The target is bS18, a protein of the small subunit of the bacterial ribosome. The site is a helical stretch and its flanking loops, rich in lysine and arginine, with a few hydrophobic side chains among them.

Target sequence: MAQQRKQQRNNTPKKQEKRYCFFKAYDIEDVDYKDIETLRRFLSSNMKIKPRRKTGLSAKYQRKVAKAIKQARIAGLLGFTAK

The starting binder, a 77-residue minibinder: SEAERKARIALQLFRNDLSDARDILEEPKEEGESTEEARKELEEMLEEMIEELVEKYGLPEEVKELMEEEKEKGLNN

Folding the sequences together gives this model.
């Protein structure tokens, strides 16, 4: 029997495991467009929404995040206005 | 030229979201997900955005019609 019970002795920084839908896991129904810190998690450096394999969102929540990002862009809360 | 600057800013914002919407539609579908339902949802999002941009920036009808045309071409082709 191949003993593979030693996986907890690893401080590996491989961050590929957090691909499940963040909002689904916490039963969050709405994405708050004013919560810019959360929205920035889903944006690339070019201010485009990241693909789902990087956001970890369900298809449904990906579209909800896109709506929140739209609202935040219109409100002036996103973009390179930090200069 | 202030009106032209506002229109350019609004079009840039709109085109970013149109591009995001197209990227989302091109991703693999989840089990049981309807491509048509997703397209309709994103179309409604972009339509809301057009109305909000027109109001926020005081855009002329020509710019609104341009955004509507780009939405239709981007989501239906």
């Amino acid at each position: 029997m191949a003993q593979q019970r030693k996986q907890q002795r690893n401080n590996t920084p491989k961050k590929q495991e957090k691909r499940y839908c963040f909002f689904k896991a916490y039963d969050i129904e709405d994405v708050d467009y004013k919560d810019i810190e959360t929205l920035r998690r889903f944006l690339s450096s070019n201010m485009k929404i990241k693909p789902r394999r990087k956001t970890g969102l369900s298809a449904k929540y990906q579209r909800k995040v896109a709506k929140a990002i739209k609202q935040a862009r219109i409100a002036g809360l996103l973009g390179f206005t930090a200069k | 030229s202030e009106a032209e600057r506002k229109a350019r800013i609004a079009l840039q914002l709109f085109r970013n979201d149109l591009s995001d919407a197209r990227d989302i539609l091109e991703e693999p579908k989840e089990e049981g997900e309807s491509t048509e339902e997703a397209r309709k949802e994103l179309e409604e999002m972009l339509e809301e955005m057009i109305e909000e941009l027109v109001e926020k920036y005081g855009l002329p009808e020509e710019v609104k019609e341009l955004m509507e045309e780009e939405k239709e071409k981007g989501l239906n082709n």

The binder meets the site with its first two helices and the loop between them. All structures and changes in binding described here come from computational prediction, and none has been measured in the lab.

The first mutant combines Q12L and E30D. Q12, in the binder's first helix, has no stable contact, while E30, in the loop, forms a salt bridge with the target's R52, lies against S58 and A59, and hydrogen bonds to the A59 backbone. The pair is expected to enhance affinity and becomes the parent sequence. L12 now rests on the target's F80, and D30 keeps the glutamate's contacts while adding a hydrogen bond to the K60 backbone. Either the hydrophobic contact or the snugger loop could be responsible.

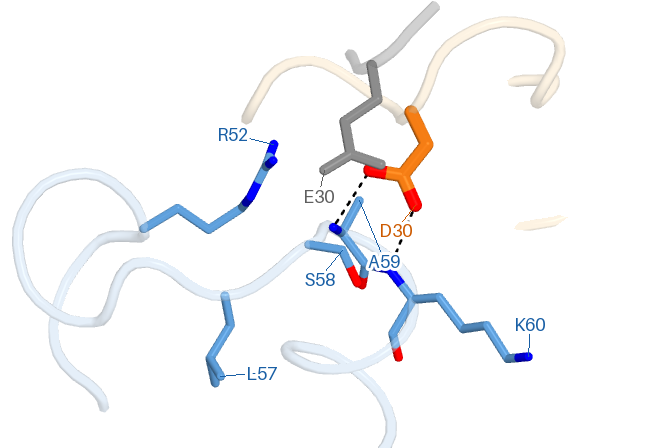
E30D beside the target's R52, S58, A59 and K60, with the old side chain in gray, the new one in orange and target residues in blue. Only one of the repeated predictions is pictured each time, with dashes for its possible hydrogen bonds; a bond that most other predictions lack is treated as absent in the text.

E52Q removes a charge from the second helix, where E52 touches the target's I74. It is predicted to be strongly deleterious. Glutamine still touches I74, though the binder's D17 stops packing against R73. The contacts explain little, but a negative charge may matter this close to the target's K70.

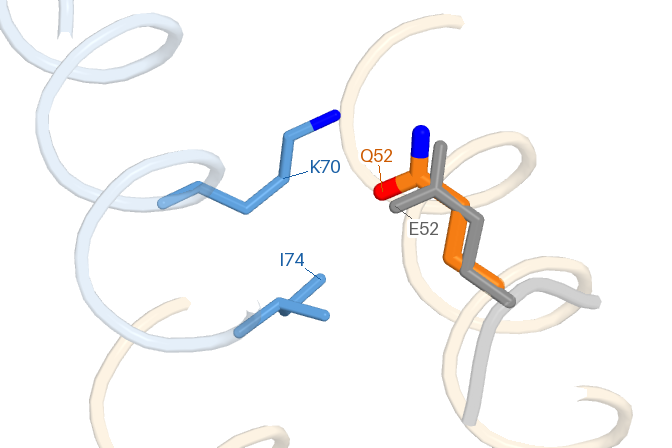
E52Q with the target's K70 and I74.

Next come N16G and E27D. N16, in the first helix, only grazes the target, whereas the loop's E27 lies against the target's R52 and hydrogen bonds to its backbone. Together they are expected to reduce affinity sharply, and no reliable binding pose emerges. Glycine may destabilize the helix, or aspartate may fall short of the backbone.

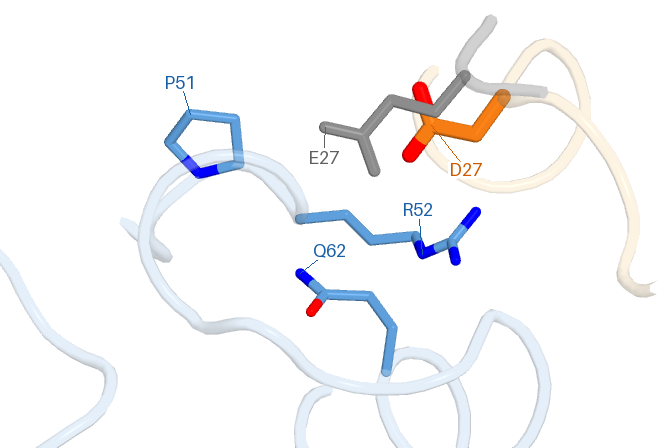
E27D with the target's P51, R52 and Q62.

E41D shortens a second-helix residue that packs and forms a salt bridge with the target's R63. The predicted loss of affinity is large. D41 keeps both interactions, but the binder's L13 and D17 lose hold of R73, while D17 and D20 pair with K70. Perhaps reaching R63 with a shorter side chain pulls the binder out of position.

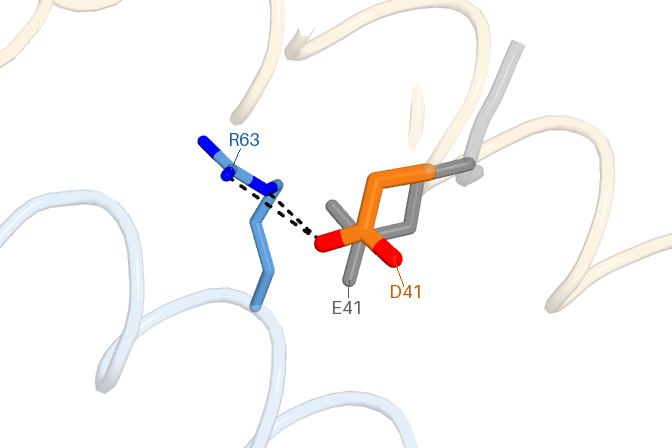
E41D with the target's R63.

D17T alters a first-helix residue that lies against the target's K70 and R73 and forms a salt bridge with the latter. This substitution is predicted to be beneficial and joins the parent sequence. Threonine stays against K70 and hydrogen bonds to R73. With the binder's D20 also pairing with that arginine, a small polar residue may fit better than a second acid.

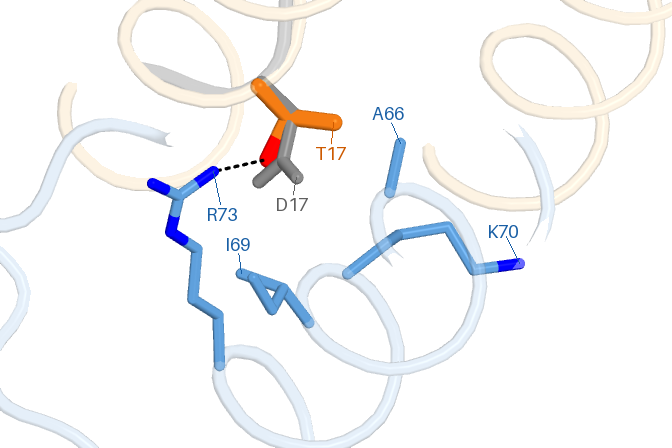
D17T with the target's A66, I69, K70 and R73.

N77Q changes the binder's C-terminal residue, which has no lasting contact with the target. It is predicted to be neutral, and the parent sequence stays. Glutamine makes no contact either, as might be expected so far from the site.

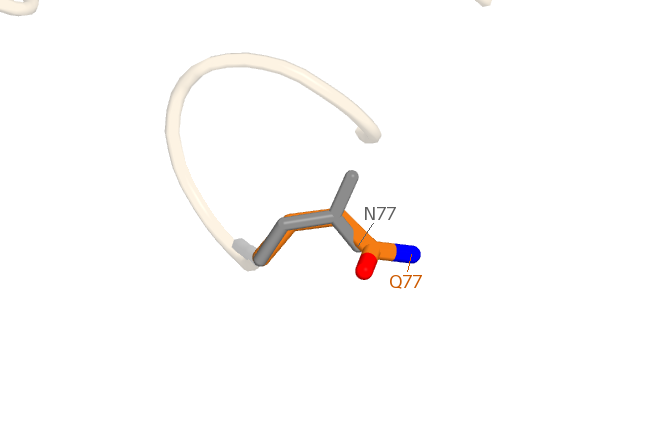
N77Q, with no target residue close enough to show.

L12R and E33D replace the leucine on the target's F80 and a loop glutamate paired with R63. Affinity is expected to stay about the same, so neither is kept. R12 still leans on F80, and D33 retains the salt bridge. The binder's D30 loses its S58 and K60 contacts as I24 gains one with R63, which suggests some give around the loop.

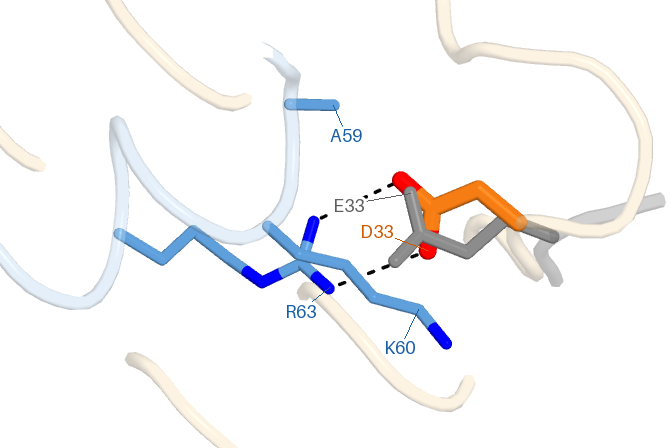
E33D with the target's A59, K60 and R63.

M45Q and E52I both fall in the second helix. M45 spreads across the target's A66, K67 and K70, and E52, in the current parent sequence, touches I74 and forms a salt bridge with K70. The mutant is predicted to be highly deleterious. Q45 loses A66, and I52 keeps I74 but cannot pair with K70. The binder's T17 also loses its hydrogen bond to R73, and E41 its contact with K67. Poorer hydrophobic packing, the missing charge or both could be to blame.

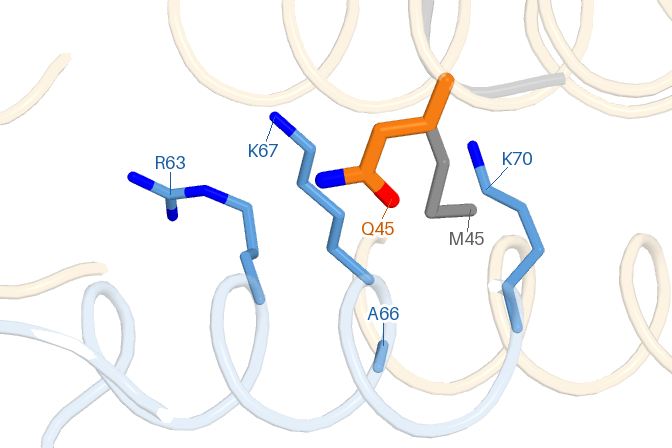
M45Q with the target's R63, A66, K67 and K70.

K71M sits in the binder's third helix, where the lysine makes no consistent target contact. No real change in affinity is expected, and it is not adopted. Methionine likewise stays clear of the interface.

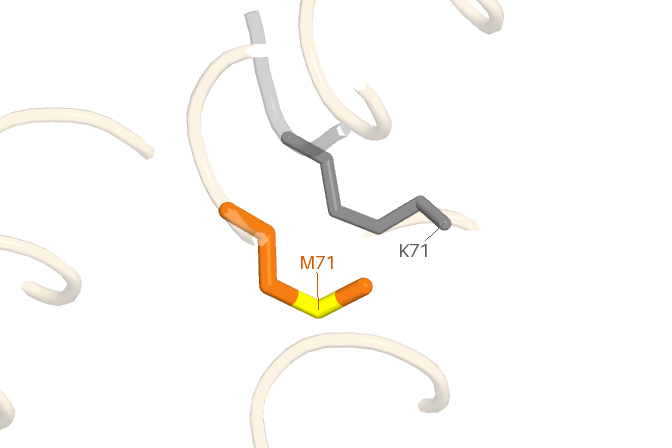
K71M, with no target residue near enough to draw.

E41K reverses the charge of a residue that now packs and forms salt bridges with the target's R63 and K67. The prediction is neutral, leaving the parent sequence in place. K41 still lies against R63, and the binder's E48 picks up a salt bridge with K67, possibly compensating. Given the aspartate result, length may count for more than charge at position 41.

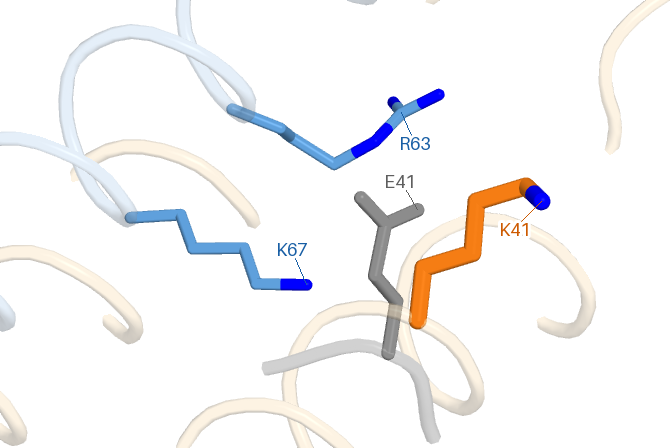
E41K with the target's R63 and K67.

L13F and L42F enlarge two leucines, the first against the target's R73 and F80, the second against R63. The combination is expected to reduce affinity. Both rings keep those contacts, and F42 reaches the target's A66 while the binder's M45 loses it. Crowding is a plausible cause, though neither substitution can be singled out.

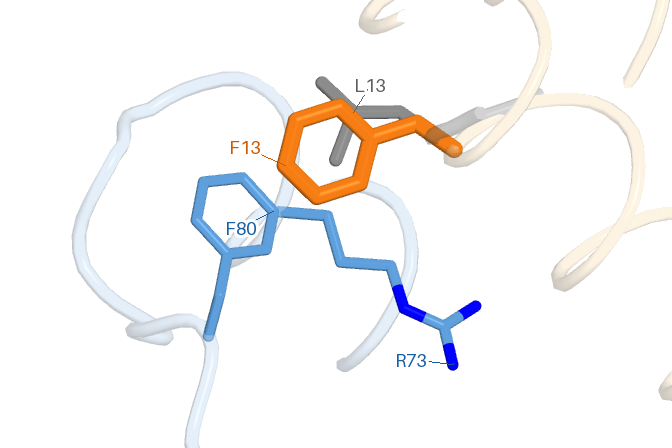
L13F with the target's R73 and F80.

L12Y and E41Y put tyrosines in place of the leucine on the target's F80 and the glutamate on R63 and K67. This pair is predicted to be neutral and is set aside. Y12 keeps the F80 contact, Y41 lies along R63, K64 and K67, and the binder's E48 again pairs with K67. Packing on the long stems of these basic residues may replace the lost salt bridges.

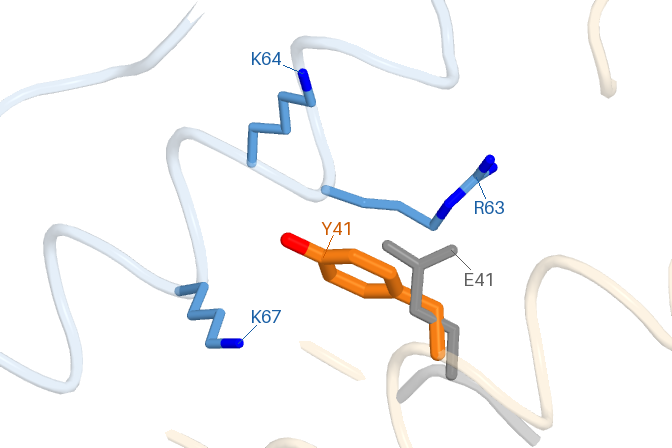
E41Y with the target's R63, K64 and K67.

L12M comes with E52D, which shortens the glutamate that meets the target's K70 and I74; L12 again starts on F80. Predicted affinity hardly moves, and the parent sequence stands. M12 has no stable contact, and D52 only brushes I74, without the salt bridge. Aspartate is tolerated where both mutants with an uncharged residue fared badly, so the charge may matter more than any particular contact.

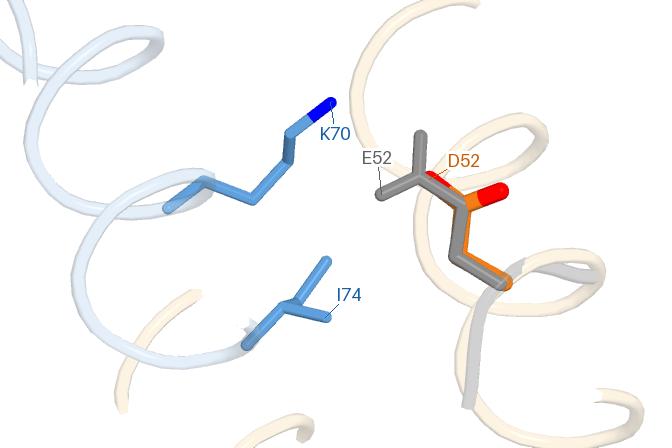
E52D with the target's K70 and I74.

N16Q and P28I change an asparagine at the fringe of the interface and a loop proline whose backbone hydrogen bonds to the target's R52. They are expected to leave affinity much as it was and are not carried forward. Q16 remains peripheral, and I28 touches the target's A59. The binder's D30 loses several contacts, but E31 takes over its salt bridge with R52, apparently offsetting the loss.

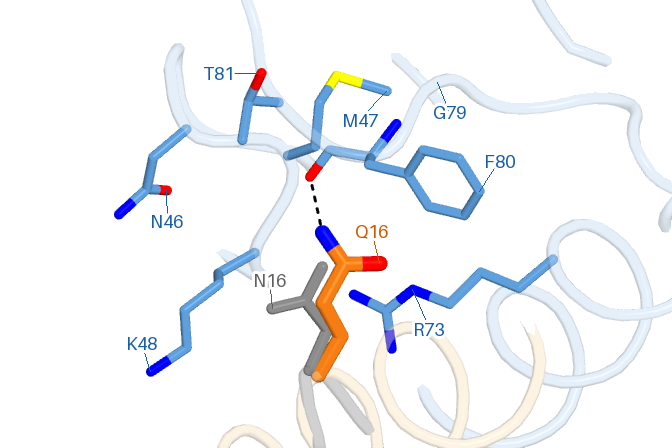
N16Q with nearby target residues, including N46, M47, K48 and R73.

I24S and D30V replace a first-helix isoleucine resting on the target's Q62 and the aspartate that engages R52 and the S58 to K60 stretch. A steep drop in affinity is predicted, with no dependable pose. Serine offers less packing surface, and valine can form neither a salt bridge nor side-chain hydrogen bonds, so either could be the cause.

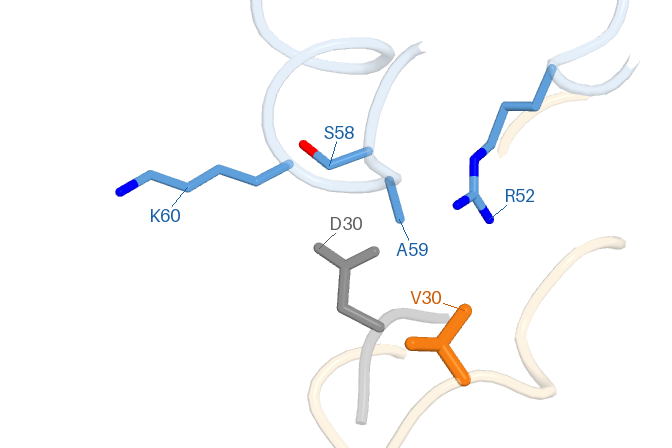
D30V overlaid on the parent's pose, with the target's R52, S58, A59 and K60.

L13Y and D30Y swap in tyrosines for the leucine on the target's R73 and F80 and for that same loop aspartate. The mutant is predicted to be severely deleterious, and again the pose is uncertain. This fits a dislike of rings at position 13, a need for an acid in the loop, or both.

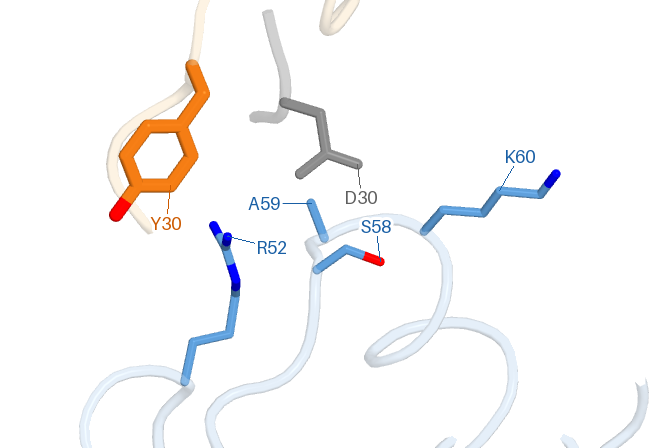
D30Y overlaid on the parent's pose, with the target's R52, S58, A59 and K60.

The best design carries Q12L, D17T and E30D. It is expected to bind far more strongly than the starting design, and its interface is predicted with confidence.

Final sequence: SEAERKARIALLLFRNTLSDARDILEEPKDEGESTEEARKELEEMLEEMIEELVEKYGLPEEVKELMEEEKEKGLNN

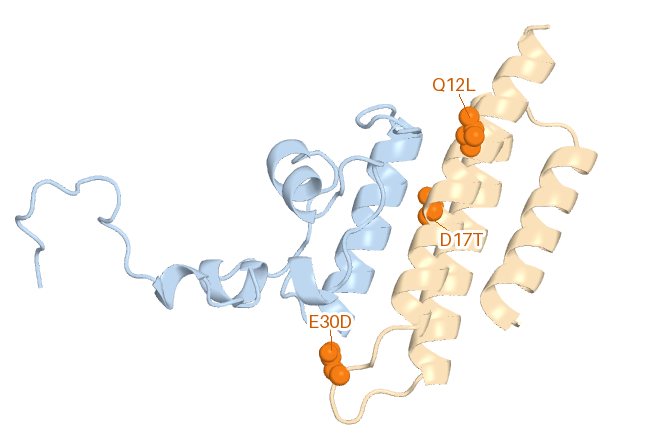
The final complex, with the target in pale blue, the binder in pale orange and the side chains that differ from the start as orange spheres.

For this basic site, the predictions favor well-placed acids supported by hydrophobic packing. In the binder's first helix, they favor threonine over aspartate at 17, beside the target's K70 and R73. Leucine suits 13, while 12, by the target's F80, accepts several side chains. The binder's D20 and D23 pair with the target's K48, though neither was varied. In the loop, the favored arrangement has E27 and D30 holding the target's R52 and the backbone around A59. In the second helix, it has a long side chain at 41 against the target's R63, methionines at 45 and 49 over the surface from A66 to I74, and an acid at 52.

The predictions argue most directly against aspartate at binder position 41 and glutamine at 52. On the weaker evidence of paired substitutions, they also disfavor aromatic rings at 13 and 42, glycine at 16, a shorter acid at 27, polar residues at 24 and 45, and uncharged residues at 30.